User: The target is Sporulation protein from Candidatus Egerieicola, possibly just one domain of it.

Target sequence: MTEPKTMMPHQLILEEKSRLSLTGVTGILSFDEACAVVETTLGQLTVEGQHLHIQKSDVETGDLVMDGQVNALSYKPLKKGGDGLLTRLLK

Starting antibody Fv, numbered sequentially along each chain: VH: QVQLQQSGTELKKPGASVKISCKATGYDFTNYFMEWIKQRPGHGLEWIGEIFVSIGRINYNENFKGKATFTANTSSNTVYMQLSSLTSEDSAVYYCARLGPPPNFSYWGQGTLVTVSA VL: DIVMTQSQKFMSTSVGDRVSVTCKASQNISDFLAWYQEKPGQSPKTLIYSATNRYSGVPDRFTGSASGTDFTLTITNVQSEDLAEYFCQQSRSLPRTFGGGTKLEIK

Predicted structure:
Amino acid sequence: MTEPKTMMPHQLILEEKSRLSLTGVTGILSFDEACAVVETTLGQLTVEGQHLHIQKSDVETGDLVMDGQVNALSYKPLKKGGDGLLTRLLK
Amino acid sequence: QVQLQQSGTELKKPGASVKISCKATGYDFTNYFMEWIKQRPGHGLEWIGEIFVSIGRINYNENFKGKATFTANTSSNTVYMQLSSLTSEDSAVYYCARLGPPPNFSYWGQGTLVTVSA
Amino acid sequence: DIVMTQSQKFMSTSVGDRVSVTCKASQNISDFLAWYQEKPGQSPKTLIYSATNRYSGVPDRFTGSASGTDFTLTITNVQSEDLAEYFCQQSRSLPRTFGGGTKLEIK
């Protein structure tokens, strides 16, 4: 049975609106000082803020820590990924 | 102002390697994904992969694993892509681009033409 | 991999016309779709991000729309400077993938 390396439970801890700690991170799609788009095991998370900076990332555990002024956090549902089979069915 | 400046045209023989540079100015390049894109006439655009320098995260398109290697020099604000074991199929224009949120390639380098011929 | 299909490789139009460039995703990509314009001799530029949002400085005659997995870039009042190749691109899943491109010619 396969043991997933990044299947830690997703947690989000925001301290003082300035230190954001995440687990269950499966990818970072985009990042700058104002916005981060992060994939998690429970969905895609958008972080909006100012002066955002990544302090720690551990790809094997799915840990991500960032600092900065966090103004908003929003999730989108996790969507099922596609493959070549679906493309062939839609031609 | 954000600017991506790539190294110049390369003429190479099959079997050689090439290293393309992309110098980023006007922003903190270590906190954005830098993307690499291949453009061949008749084959459109193909995503090669990306690097996020401050955390050392690299994602390669599976089709380019073993072909492309990304590195960076933070003191010179430069990202590099090396292409190994060149063949005629590697002849293309190669772009670096910055990924912005929401995801889009918001800034592009001017492109680097690589020509591989015997 | 998510395949992005632009079924029309070439389109021809006249100044003042309205044209639509289409792009179909092989699976649901939500709104993680961008449109790029590549003029001759120039690097690509973002026209539309998040399927419908115009990038800064893009004229309002460029409009992005979406229905399910079908995405459309509409250009109204086509101008001579719109001579370019147009690409869609998805960032919902890695690898990021492009449509094959649509070359717009202007008579």

Advisor: Every structure and effect on binding described here comes from computation, not from measurement.

User: What does H:G100P/L:R92Y do?

Advisor: Predicted affinity falls. H:G100 only grazes target S30, while L:R92 forms a salt bridge with target E39. Tyrosine gives up that charge and proline restricts the CDR-H3 backbone, so either could be responsible. The mutant has no reliable pose, and the starting sequence remains the working design.

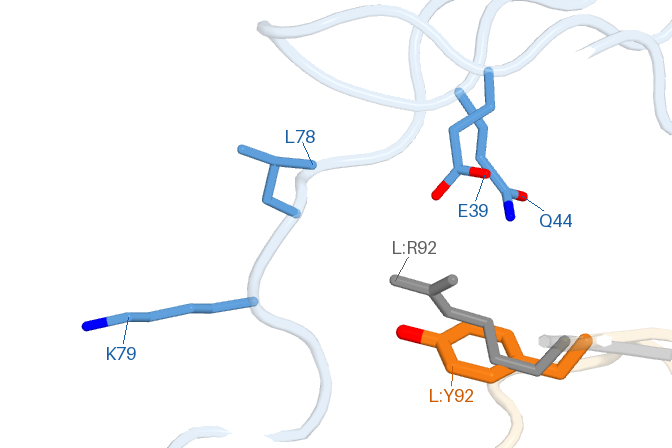
L:R92Y near target E39 and Q44, with the old side chain gray, the new one orange and target residues blue, as in all close-ups. Dashes in these pictures mark polar contacts in a single prediction; the text follows the consensus of the predictions, so the two can differ.

User: How about H:F52Y/L:R92K?

Advisor: This lowers predicted affinity. H:F52 in CDR-H2 packs against target F31 and I54. Tyrosine keeps the ring and lysine keeps the charge facing target E39, yet no dependable pose emerges. The contacts do not explain the loss.

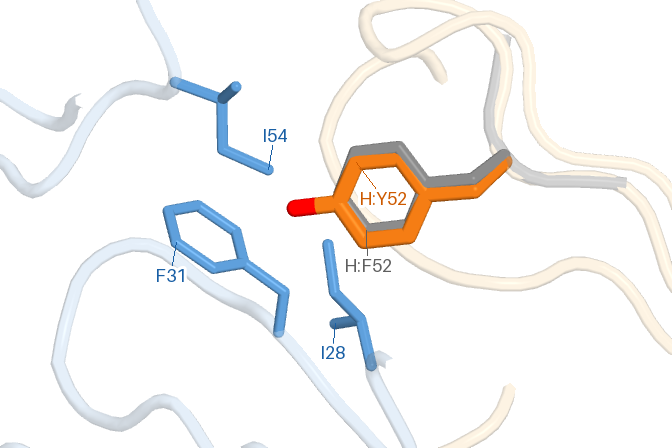
H:F52Y laid onto the earlier pose, beside target I28, F31 and I54.

User: And L:R96Y?

Advisor: Predicted affinity drops. L:R96 in CDR-L3 hydrogen-bonds to the backbone of target L29. A rigid aromatic side chain may be unable to reproduce that bond, though the mutant's placement is too uncertain to tell.

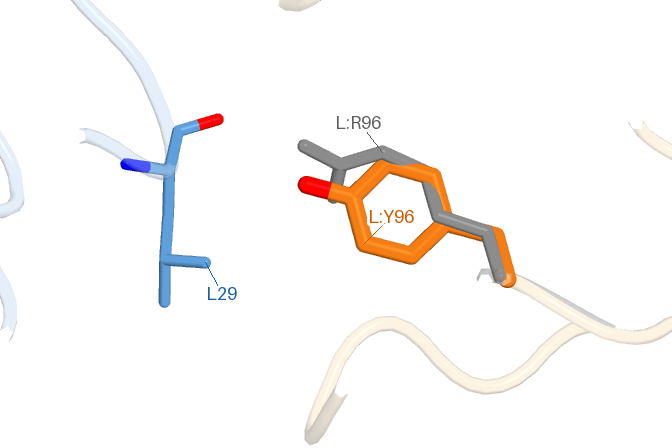
L:R96Y laid onto the earlier pose, next to target L29.

User: What happens with H:N31T/H:I55V/L:D31S?

Advisor: The prediction is for lower affinity, with no trustworthy pose. H:N31 lies against target F31 and hydrogen-bonds to H53, H:I55 packs on target I54 and S57, and L:D31 forms a salt bridge with target K76. The substitutions reshape a polar group, trim a hydrophobic one and remove a charge, and their effects cannot be separated.

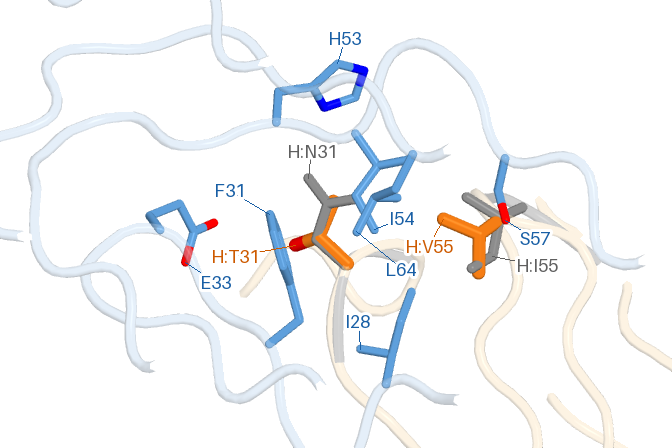
H:N31T and H:I55V laid onto the earlier pose, near target F31, H53, I54 and S57.

User: What about L:R96K?

Advisor: Predicted affinity falls, and the model cannot place the mutant confidently. Since lysine is also positive, charge alone seems insufficient. Arginine's reach and its flat group of hydrogen-bond donors probably suit the target backbone at L29.

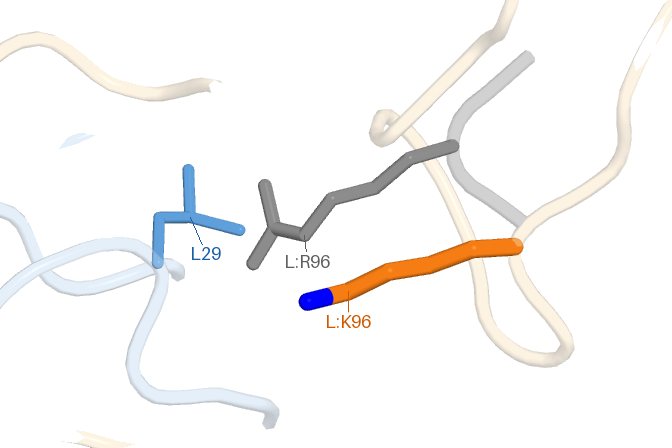
L:R96K beside target L29.

User: And H:N31K alone?

Advisor: It reduces predicted affinity and leaves the pose unresolved. The compact amide of this CDR-H1 asparagine may fit between target F31 and H53 better than a long, charged side chain does.

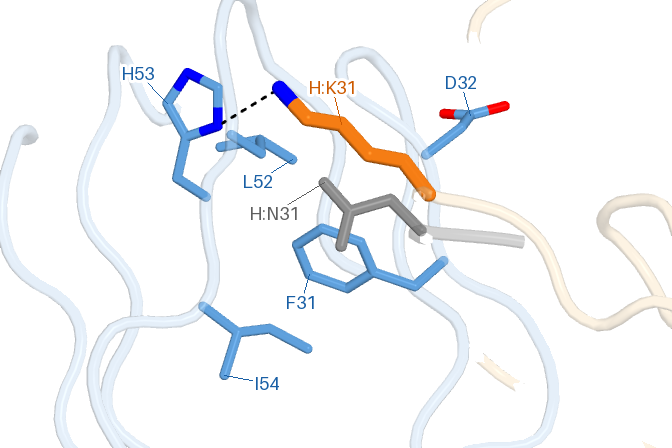
H:N31K near target F31, L52, H53 and I54.

User: How does H:D28I/H:F33K/H:S54F fare?

Advisor: Predicted affinity declines, without a credible pose. H:D28 and H:S54 make no steady target contact, whereas H:F33 packs on target I28 and S30. Putting a charge against that isoleucine is a plausible cause, but the mutant does not isolate it.

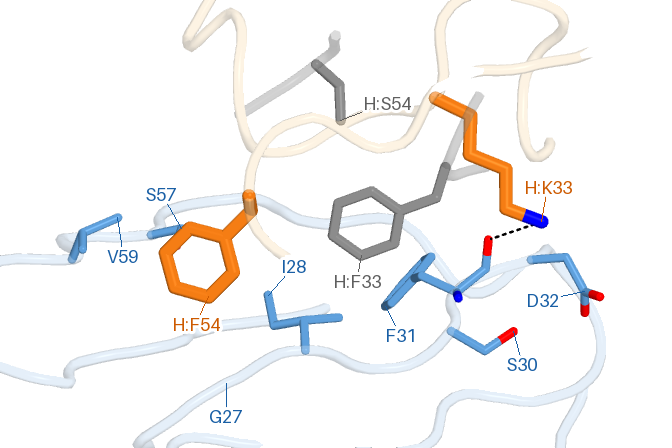
H:F33K and H:S54F with target I28, S30, F31 and S57.

User: What does L:S93V do?

Advisor: Predicted affinity is essentially unchanged. Neither serine nor valine at this CDR-L3 position touches the target consistently, and the substitution is not kept.

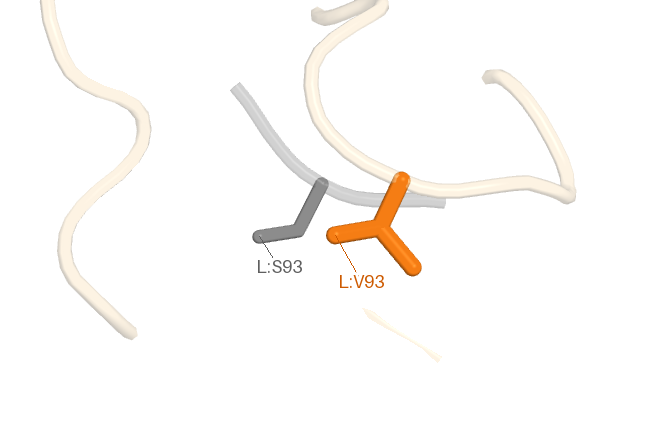
L:S93V, with no target residue close enough to draw.

User: And H:N31D/H:I55E/L:R96A?

Advisor: Predicted affinity goes down, and the pose is uncertain. Acids replace the amide that bonds to target H53 and the hydrophobic side chain on target I54, while alanine removes the arginine reaching target L29. Any of these could hurt.

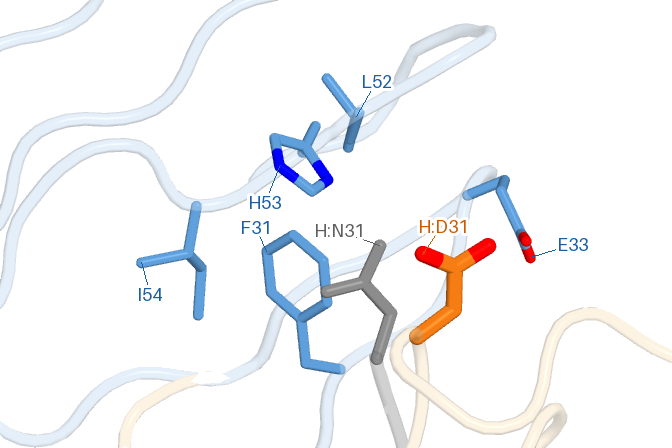
H:N31D laid onto the earlier pose, near target F31, E33 and H53.

User: What about H:N31R/L:Q27F?

Advisor: Predicted affinity falls, again with no reliable pose. L:Q27 has no steady target contact, so losing the asparagine beside target F31 and H53 is the likelier cause. That fits the other H:N31 mutants, although only lysine appears alone.

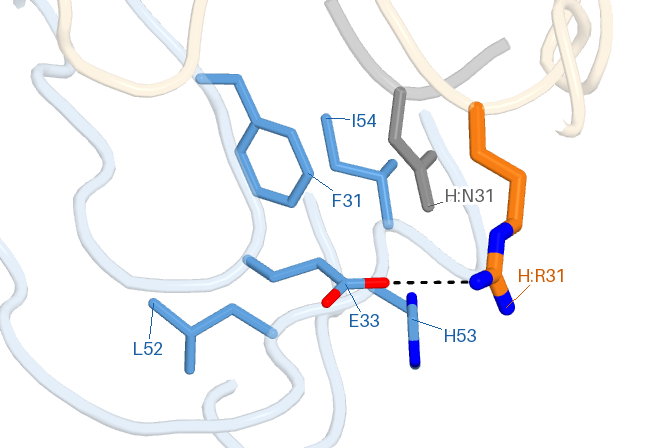
H:N31R near target F31, E33 and H53.

User: And H:P103L?

Advisor: The mutant has lower predicted affinity and no convincing pose. H:P103 rests against target S30. Leucine is bulkier and frees the backbone, so it may crowd that strand or unsettle CDR-H3.

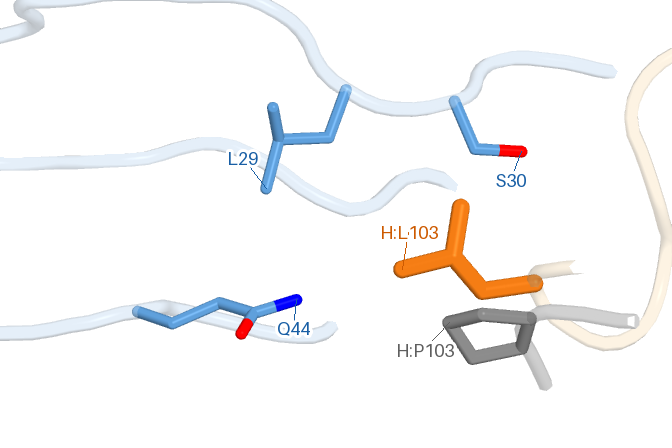
H:P103L near target L29, S30 and Q44.

User: What happens with H:Y32N/H:R57L/L:R92K?

Advisor: Predicted affinity rises sharply, and this becomes the working design. H:N32 still touches target D32 but lacks the tyrosine's hydrogen bond to E33. H:L57 only brushes target I28 and V59, where arginine packed on I28 and bonded to S57. L:K92 keeps the salt bridge with target E39.

The gains appear elsewhere: H:R98 forms a salt bridge with target D32, H:N31 bonds to the backbone of target I54, and H:P103 reaches target L29. Smaller side chains may let the loops settle differently, but no single substitution can be credited.

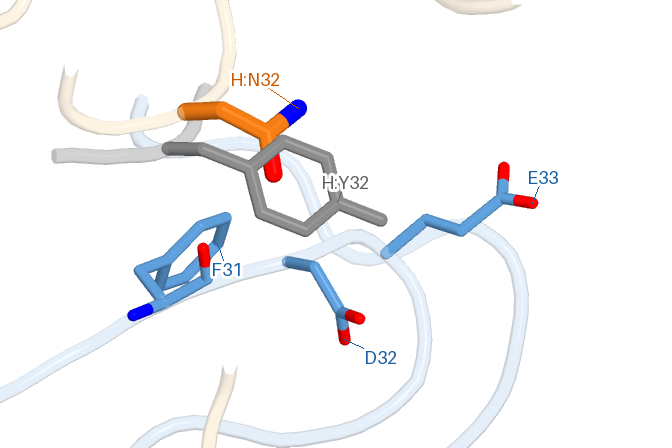
H:Y32N beside target F31, D32 and E33.

User: What does H:F52Y do on this background?

Advisor: Predicted affinity rises, and the working design takes it on. The ring still packs on target F31 and I54, and the tyrosine adds a hydrogen bond to the I54 backbone, a likely source of the gain. H:F33 picks up target F31, and H:I55 picks up target Q55 and K56. Meanwhile H:N31 loses target F31 and its bond to I54, and H:N32 loses target D32.

This design differs from the earlier H:F52Y/L:R92K mutant only by H:Y32N/H:R57L, so the tyrosine's value appears to depend on its surroundings.

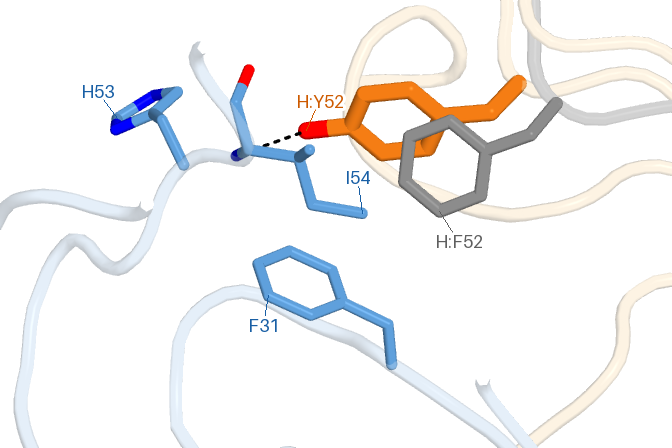
H:F52Y with target F31, H53 and I54.

User: How about H:F33M/H:L99F?

Advisor: Predicted affinity falls steeply. H:M33 keeps target I28 but loses the phenylalanine's contact with target F31. H:F99 packs on target S30 as leucine does, yet H:P103 comes off S30, L:F32 comes off target L29, and L:S30 loses a hydrogen bond to target K76. Lost aromatic packing, added bulk in CDR-H3 or both may be to blame.

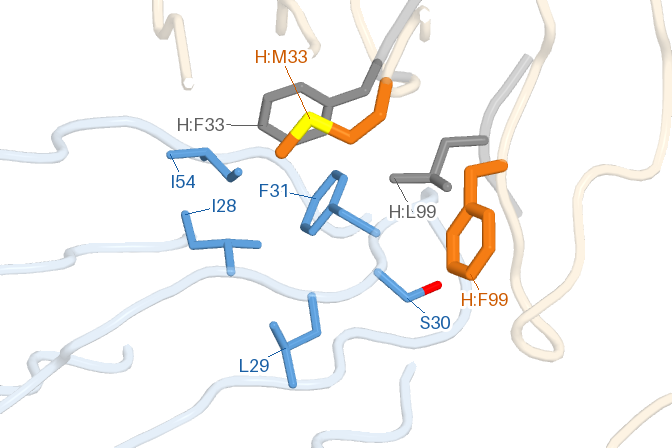
H:F33M and H:L99F with target I28, L29, S30 and F31.

User: And H:F33Y/H:Y52F/L:F32Y?

Advisor: Together they lower predicted affinity. H:Y33 bonds to the backbone of target I28 and trades target F31 for S30. L:Y32 bonds to target Q44 but loses V37. H:F52 gives up the bond to target I54, and H:I55 and H:L57 lose contacts along target Q55 to S57. H:N31 and H:N32 gain hydrogen bonds too, but the new bonds apparently do not make up for the loosened CDR-H2.

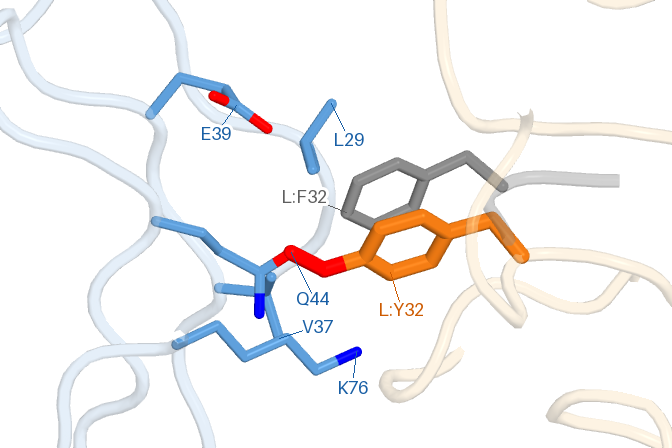
L:F32Y near target L29, V37 and Q44.

User: What about H:Y52F/H:L99I/H:P101Y?

Advisor: There is a large fall in predicted affinity. H:F52 again lacks the bond to target I54. H:I99 leaves target S30 and barely reaches F31. H:Y101 makes a backbone hydrogen bond to target D32 and packs on C35 and V37, but loses proline's packing on F31 and D32. Bulk and branching may distort CDR-H3, though the reversal at H:52 could contribute.

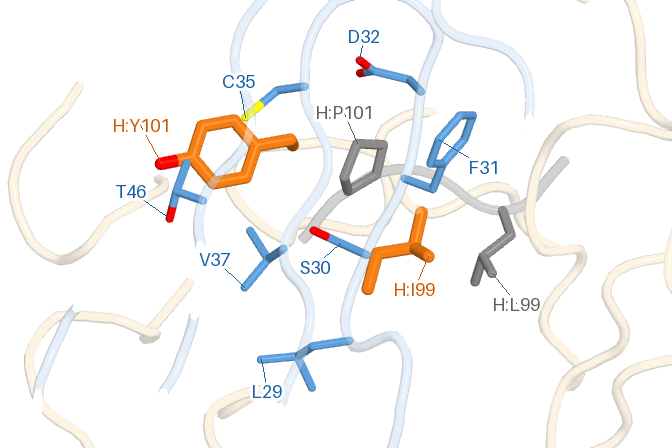
H:P101Y and H:L99I near target S30, F31, D32, C35 and V37.

User: What does H:N104G/L:F32Q do?

Advisor: Predicted affinity rises, making this the working design. H:G104 just grazes target L29, where asparagine has no steady contact. L:Q32 in CDR-L1 stays on target L29 and exchanges the ring's packing on V37 and Q44 for a hydrogen bond to Q44.

Elsewhere, H:N32 bonds to the backbone of target F31, and H:S54 bonds to and packs on target H53. H:N31, H:I55 and H:P101 lose packing on target H53, K56 and F31, respectively. Glycine may ease the loop and glutamine may suit its polar partner, but their shares are unknown.

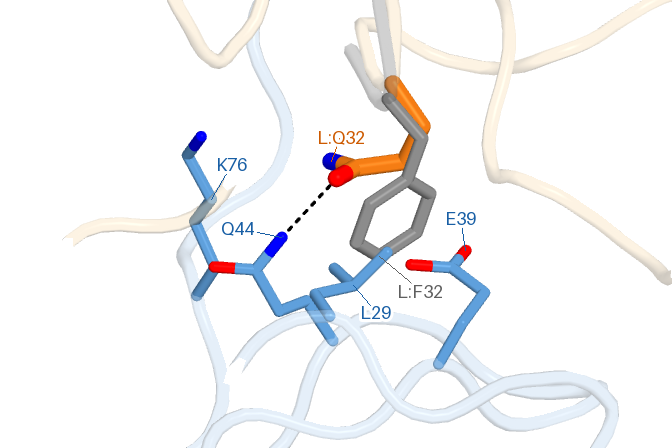
L:F32Q near target L29, E39 and Q44, with the old binder laid onto the new pose.

User: Which design is best overall, and what does this target want?

Advisor: The best carries H:Y32N/H:F52Y/H:R57L/H:N104G/L:F32Q/L:R92K, with a confidently modelled interface and far higher predicted affinity than the start.

Its sequence: VH: QVQLQQSGTELKKPGASVKISCKATGYDFTNNFMEWIKQRPGHGLEWIGEIYVSIGLINYNENFKGKATFTANTSSNTVYMQLSSLTSEDSAVYYCARLGPPPGFSYWGQGTLVTVSA VL: DIVMTQSQKFMSTSVGDRVSVTCKASQNISDQLAWYQEKPGQSPKTLIYSATNRYSGVPDRFTGSASGTDFTLTITNVQSEDLAEYFCQQSKSLPRTFGGGTKLEIK

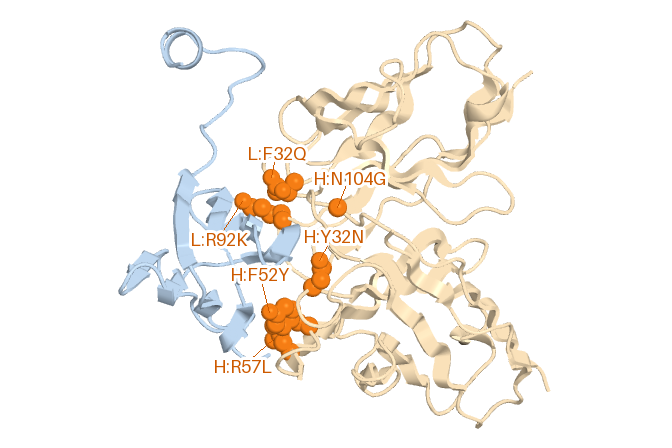
The whole final complex, with the target pale blue, the binder pale orange and side chains that differ from the start as orange spheres.

The predictions favor covering target I28, F31 and I54 with aromatic rings: phenylalanine at H:33 and, once H:Y32N/H:R57L are present, tyrosine at H:52, with hydrophobic H:I55 alongside. Along target I28 to D32, they favor keeping H:L99, H:P101 and H:P103.

Hydrogen bonds to the target backbone surround this packing: in the best design, H:N31 reaches L52, H:N32 reaches F31, H:Y52 reaches I54 and L:R96 reaches I28. The light chain also supplies a positive charge at L:92 for target E39, an acid at L:31 for target K76 and an amide at L:32 for target Q44.

The predictions disfavor replacing L:R96, even with lysine, and swapping H:N31 or H:P103 for the longer side chains tried, all on the starting background. Mutants that replace H:F33 or add bulk within CDR-H3 at H:99 or H:101 also rank lower, though always with other substitutions present.